User: The target is a P-loop nucleoside triphosphate hydrolase superfamily protein from an unclassified Klosneuvirinae virus, possibly just one domain. Where does the binder sit?
Target sequence: MNHPKIIGVTGRKFNGKDTIADYLCQNYGYVRIAYADPLKEVCRILFGFDDDQLYGKRKEEIDTRWNVTPRVLFQYIGTDIFRRQIGSVIPNLDDKFWVKCLNETIKMKLNNNPDLKFVVSDIRFQNEIDSLKNEFENVKIIRVNRPSININTSNEHESEMIENLNNIDYEVINDSNVINLYSKIETLFN
Starting minibinder, 64 residues: SFWDKLSPKQKKDFYVAFDLEYKLIKYVKEALENGEITEEQYDIAIALIDSFFSPVYDRILSSN

A model of the two together, with the target as the first chain:
Amino acid sequence: MNHPKIIGVTGRKFNGKDTIADYLCQNYGYVRIAYADPLKEVCRILFGFDDDQLYGKRKEEIDTRWNVTPRVLFQYIGTDIFRRQIGSVIPNLDDKFWVKCLNETIKMKLNNNPDLKFVVSDIRFQNEIDSLKNEFENVKIIRVNRPSININTSNEHESEMIENLNNIDYEVINDSNVINLYSKIETLFN
Amino acid sequence: SFWDKLSPKQKKDFYVAFDLEYKLIKYVKEALENGEITEEQYDIAIALIDSFFSPVYDRILSSN
């Protein structure tokens, strides 16, 4: 009925998470936000990446300035610098820091514009759900499942983690076309 | 002042870099205050954070 202040979307790869997030952004005025955003914005500064390299298809294409893909550089910064170096002396950096970072970013954006609404399209862990619901009011979590692509051979680890998540407000079965998916999302708001 | 001489892009990039650095320093300071790390670990973490962000700020300044 009411538009949630924050919508979290979780689900296996290719099950429709980005489709739902795009629909919410385009039709309900949601702002997309993700746990990886701060790292990617620093990489924009360091390496001169554009939006398609950070958030789009060219993440997988070699950047001739650096002779590697943006994905490789994100992995270097996130794994070698943050996890292996800084994380060696700070406990739980990977588990707690990025969650705190996203929550503080939401709070700062709301302080500047209290009417903003957010969709978090990369929910994968229980502490992400718990943190959002603890820190903010009117938070709803959507789990999208697309049974017909079980032959997609996606990661079983990813599937196991998503299926075990608790505190899900809406279960959405994406078993048809995109128009049917949009209709199911409309039912949640109307 | 130095800040007033920066381009709009340089200012935006400074805010982005500074916001992440500040959040990291705050996280490390809270870990020290909560007893999760020692003062030696705190000093090492701050040095690593400074080492990471120094070239980020250098890149911002050289983009003018």
């Amino acid at each position: 009925m009411n538009h949630p202040k924050i919508i979290g979307v979780t689900g296996r790869k290719f099950n429709g998470k980005d489709t739902i997030a795009d629909y919410l952004c385009q039709n309900y005025g949601y702002v997309r936000i993700a746990y990886a955003d701060p790292l990617k914005e620093v990489c924009r500064i360091l390496f001169g990446f554009d939006d398609d390299q950070l958030y789009g298809k060219r993440k997988e294409e070699i950047d001739t300035r650096w002779n590697v893909t943006p994905r490789v550089l994100f992995q270097y910064i996130g794994t070698d610098i943050f996890r292996r170096q800084i994380g060696s002396v700070i406990p739980n950096l990977d588990d707690k820091f990025w969650v705190k970072c996203l929550n503080e970013t939401i709070k700062m954006k709301l302080n500047n514009n209290p009417d903003l609404k957010f969709v978090v399209s990369d929910i994968r862990f229980q502490n992400e759900i718990d943190s959002l619901k603890n820190e903010f009011e009117n938070v709803k979590i959507i789990r999208v499942n697309r049974p017909s692509i079980n032959i997609n051979t996606s990661n079983e680890h990813e599937s196991e983690m998503i299926e075990n998540l608790n505190n899900i407000d809406y279960e959405v079965i994406n078993d048809s076309n995109v128009i049917n998916l949009y209709s199911k999302i409309e039912t949640l708001f109307n | 002042s130095f800040w007033d001489k920066l381009s709009p892009k340089q200012k935006k990039d400074f805010y982005v870099a500074f916001d992440l650095e500040y959040k990291l320093i705050k996280y490390v300071k809270e870990a020290l205050e909560n007893g999760e790390i020692t003062e030696e670990q705190y000093d090492i973490a701050i040095a690593l954070i400074d080492s990471f962000f120094s070239p980020v700020y250098d890149r911002i300044l050289s983009s003018n």

Expert: Its two helices cover a mostly helical target surface, including nonpolar I45, I90 and F97 and charged K96, K100 and E104. All structures and binding effects here come from computation, not experiment.

User: The first round is K23R+Y27F, in binder helix 1. K23 contacts target F97 and C101 and hydrogen-bonds to T105. Y27 lies among target I90, L93, K96, F97 and K100, hydrogen-bonding to the P91 and N92 backbone. Harmful or helpful?

Expert: Helpful, the prediction says, so both carry forward. R23 keeps lysine's contacts and adds a hydrogen bond to the target's C101 backbone. F27 loses tyrosine's hydrogen bonds but keeps its packing, suggesting the ring matters more than the hydroxyl. Either substitution could be responsible.

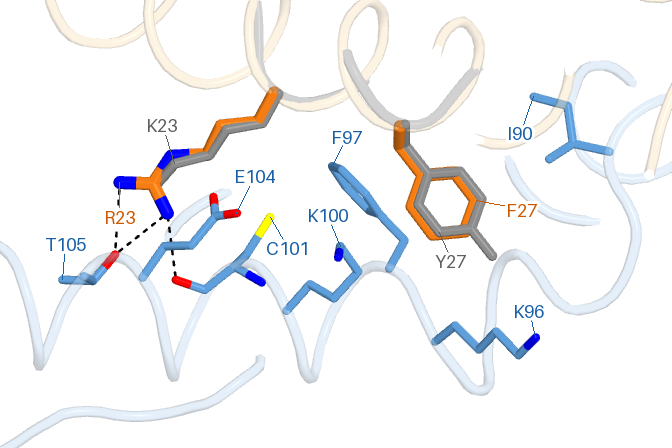
Y27F and K23R near target I90, F97, C101 and T105, with old side chains gray, new ones orange and target residues blue. Dashes in these pictures mark polar contacts in a single prediction; some don't hold up in repeat predictions, and the text doesn't count them.

User: Binder A17 grazes target I45, and A45, in helix 2, rests against target I90. Tell me what A17G+A45L does to affinity.

Expert: It sharply lowers predicted affinity relative to the running best, and no reliable complex emerges. Glycine may destabilize helix 1, or leucine may crowd I90.

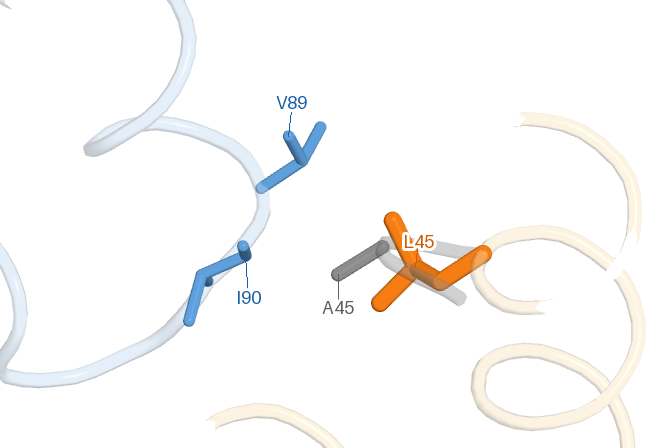
A45L beside target V89 and I90.

User: Would the binder bind better or worse after A17R+K26R? Binder A17 skims target I45, and K26 forms a salt bridge with target E104.

Expert: Much worse, as modelled, with the binder's placement uncertain. Arginine preserves the charge at 26, so I suspect its bulk at 17, though neither substitution appears alone.

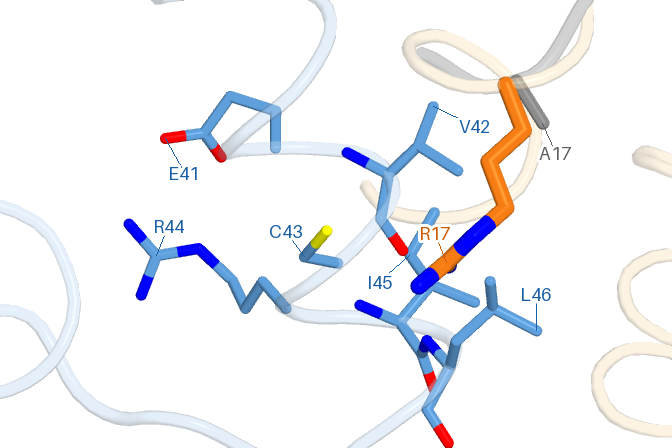
A17R, laid onto the earlier design's pose, near target E41, R44 and I45.

User: Binder F27 sits between target I90 and F97, while E36, in the loop, brushes target P91 and K96. How would you describe the impact of F27I+E36R?

Expert: Strongly negative in the prediction, which finds no dependable binding mode. Isoleucine may fill the ring's space poorly, and R36 could repel K96.

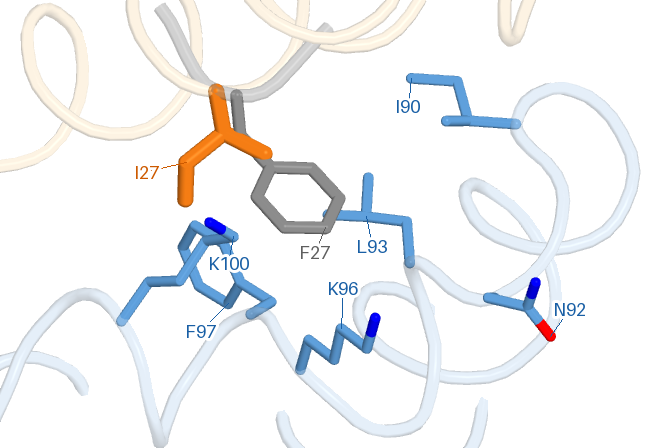
F27I among target I90, L93, K96, F97 and K100.

User: Is R23K+F27E harmful or helpful? Binder R23 hydrogen-bonds to target C101 and T105, and F27 contacts I90, L93 and their neighbors.

Expert: Very harmful, computationally. K23 trades those hydrogen bonds for a salt bridge with target E104. E27 pairs with target K96 and K100 but loses I90 and L93. The new charge pairs apparently cannot replace the lost packing and hydrogen bonds.

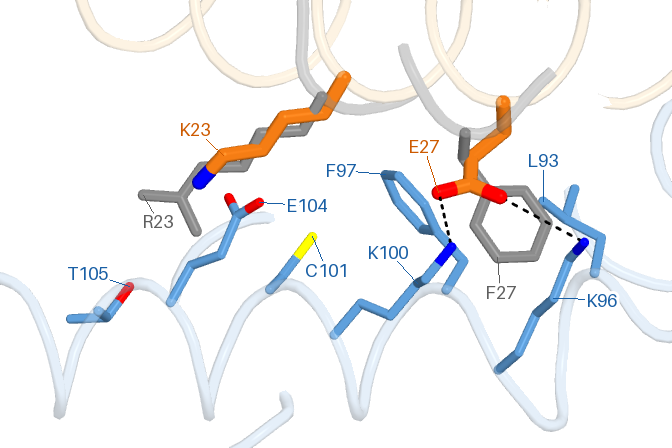
F27E and R23K near target K96, F97, K100 and E104.

User: Binder D13 touches target I45, V16 touches E41 and I45, and I44 touches V89. What does D13L+V16T+I44L do to affinity?

Expert: Predicted affinity falls steeply, leaving no trustworthy structure. Threonine puts a hydroxyl into a nonpolar contact, which might hurt, but the cause cannot be isolated.

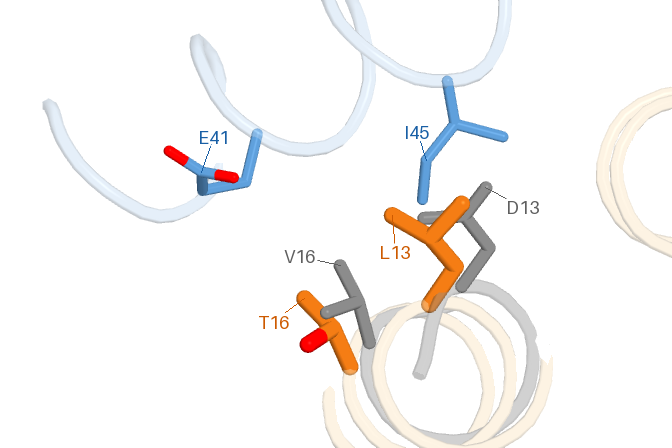
V16T and D13L beside target E41 and I45.

User: Better or worse after K26E+F27N+V28A? Binder K26 pairs with target E104, while F27 and V28 both lean against target I90.

Expert: Far worse is the expectation, and the docking is unresolved. E26 would face a like charge, while N27 and A28 offer less nonpolar surface to I90. All three could contribute.

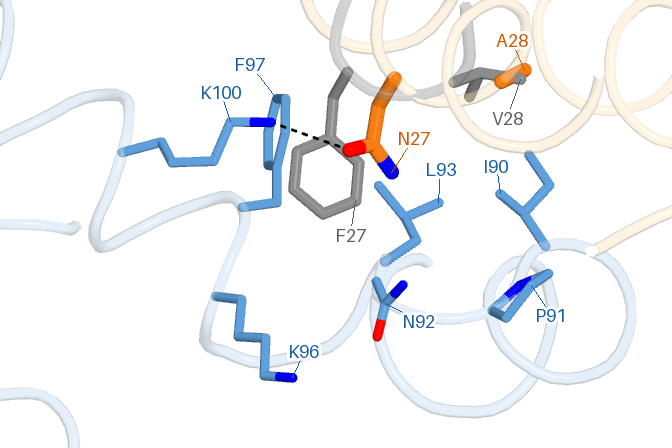
F27N and V28A near target I90, P91, L93 and F97.

User: What impact does F27Y+R59W have? Binder F27 occupies the target's I90 and F97 patch, and R59, late in helix 2, lies against target I45.

Expert: A severely negative one, with no convincing modelled complex. The starting design accommodates tyrosine at 27, so bulky W59 is the likelier problem, although restoring the hydroxyl may also cost something.

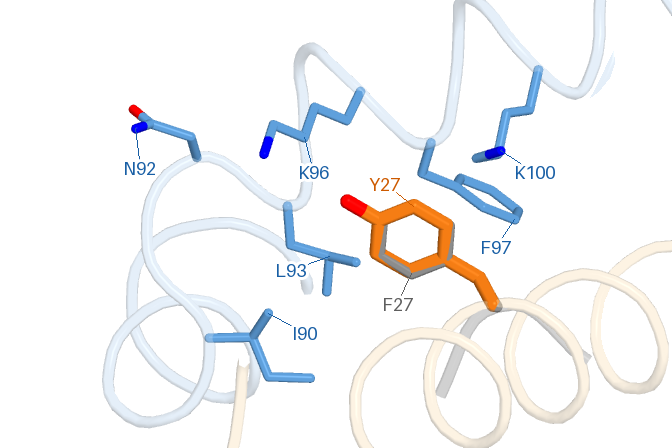
F27Y among target I90, N92, K96 and F97.

User: Binder L20 meets target P38 and F97, and L48 meets Q85 and I86. Is L20M+L48F harmful or helpful?

Expert: Predicted to be very harmful, with no settled arrangement of the chains. Both substitutions stay hydrophobic, so shape may be the issue: methionine is longer and more flexible, phenylalanine broader.

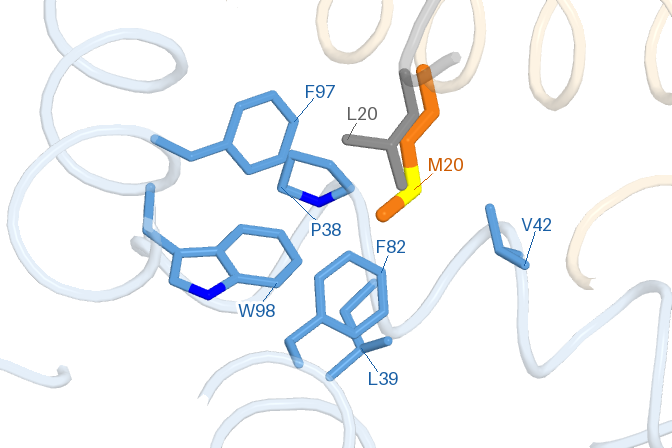
L20M near target P38, V42, F82 and F97.

User: Tell me what V56I+R59I does to affinity. In binder helix 2, V56 contacts target V42, I45 and L46, and R59 contacts I45.

Expert: It lowers computed affinity, though less drastically. I56 keeps I45 and L46 but loses V42, and I59 touches L46 instead of I45. Branched isoleucines may fit less well here than compact valine and flexible arginine.

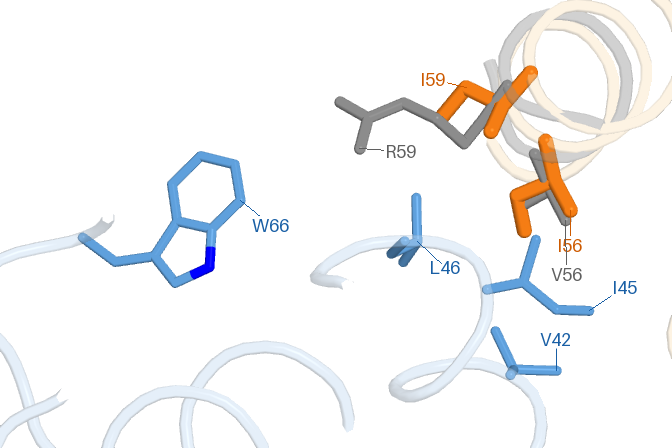
V56I and R59I beside target V42, I45 and L46.

User: Would the binder hold the target more or less tightly after Q41K+P55L? Also in helix 2, Q41 rests against target V89, and P55 only grazes L46.

Expert: More tightly, by prediction, and this becomes the running best. K41 and L55 make much the same contacts as before. Elsewhere, binder I49 gains target I86 while V56 loses V42, so that loss need not be damaging. The contacts explain little; removing proline may steady the helix.

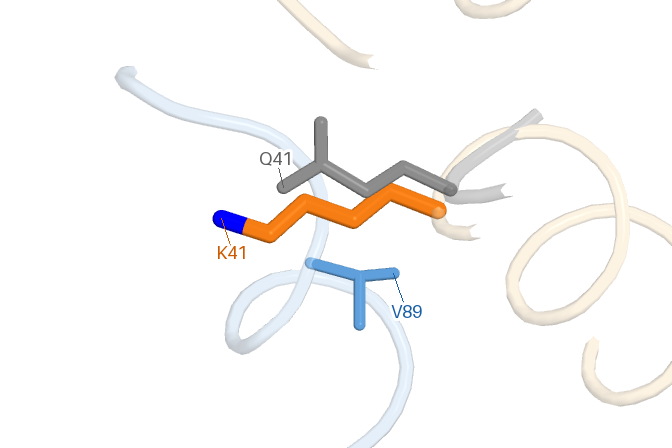
Q41K next to target V89.

User: Binder E30 forms a salt bridge with target K100, F52 nestles among V42, L46, I77, I81 and F82, and I60 touches I45. How would you describe the impact of E30D+F52Y+I60R?

Expert: Heavily negative, according to a prediction that cannot place the binder securely. Y52 may bury a hydroxyl in a nonpolar pocket, D30 may fall short of K100, and R60 brings charge against I45.

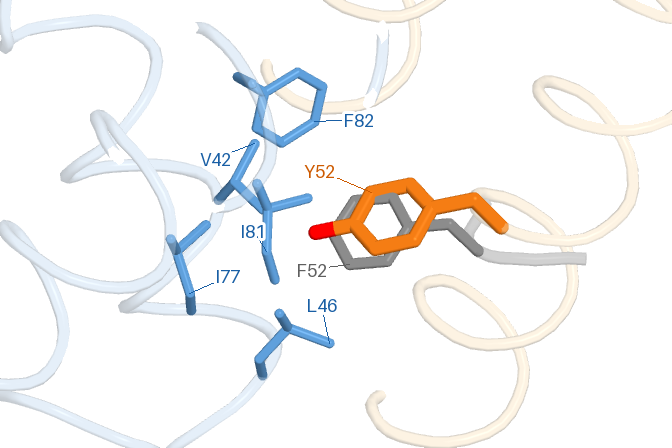
F52Y among target V42, L46, I77, I81 and F82.

User: Is L20I+A31T+S62A harmful or helpful? Binder L20 contacts target P38 and F97; A31 and S62 make no consistent contact.

Expert: Helpful in the model, so all three join the running best. I20 keeps P38 and swaps F97 for V42, T31 brushes target I90 and P91, and A62 stays clear. Binder F53 gains V42 and F52 loses F82. Binder D13 forms a salt bridge with target R44, although K9 brings a like charge nearby. A subtle reseating may explain the gain, but no single substitution can be credited.

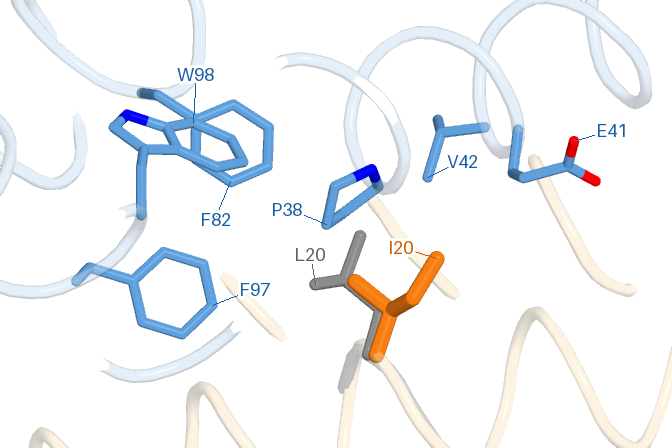
L20I near target P38, V42 and F97.

User: Neither binder Y15 nor D58 consistently touches the target. What does Y15L+D58N do to affinity?

Expert: It leaves predicted affinity about unchanged, and the running best stands. Both new residues stay off the interface. Binder F52 regains target F82, while K9 and D13 lose their interactions with R44, so these shifts seem minor or offsetting.

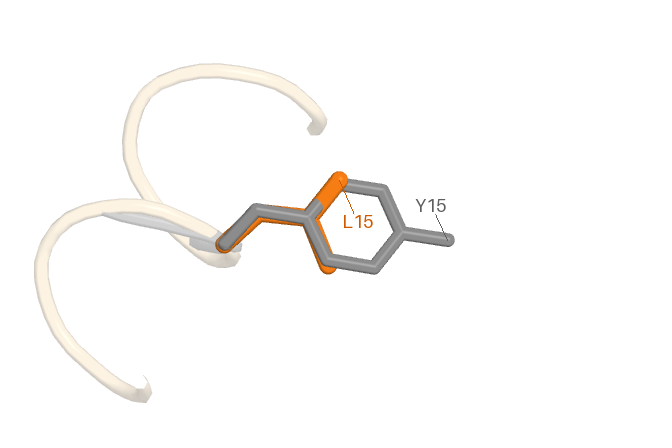
Y15L, with no target residue close enough to draw.

User: Better or worse after D13W+K41M? Binder D13 pairs with target R44 and touches I45, and K41 lies against V89.

Expert: Worse, the modelling suggests. W13 lies against R44 and I45 without a salt bridge, and M41 keeps V89. Binder F52 regains F82, F53 loses V42, and K9 leaves R44. The previous round loses that salt bridge harmlessly, so tryptophan's bulk or the loss of lysine may matter more.

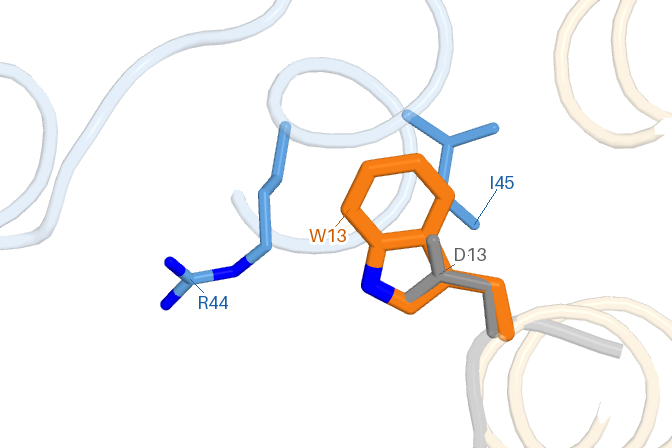
D13W beside target R44 and I45.

User: Which design comes out best overall?

Expert: The one carrying L20I+K23R+Y27F+A31T+Q41K+P55L+S62A. It is predicted to bind far better than the start, with a confidently modelled interface.
Final sequence: SFWDKLSPKQKKDFYVAFDIEYRLIKFVKETLENGEITEEKYDIAIALIDSFFSLVYDRILASN

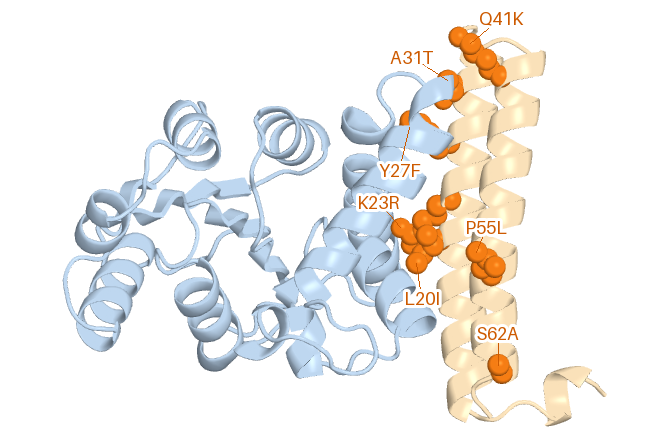
The whole final complex, target pale blue and binder pale orange, with side chains that differ from the start as orange spheres.

User: What does this target want from a binder?

Expert: The predictions favor a closely fitted hydrophobic face. Binder F27 supplies a ring against target I90, L93 and F97, and F52 another against V42, L46, I77 and I81. Aliphatic I20, V28, I44, L48, I49, V56 and I60 pack around them, with small alanines at 17 and 45.

At the edge, they favor binder R23 hydrogen-bonding to target C101 and T105, K26 pairing with E104, and E30 with K100. Helix 2 fares better in the variant lacking proline at 55.

They discourage nonaromatic residues at 27, added polarity at 52, and extra bulk at 13, 17, 45, 48 or 59. Since every round combines substitutions, these preferences remain inferences.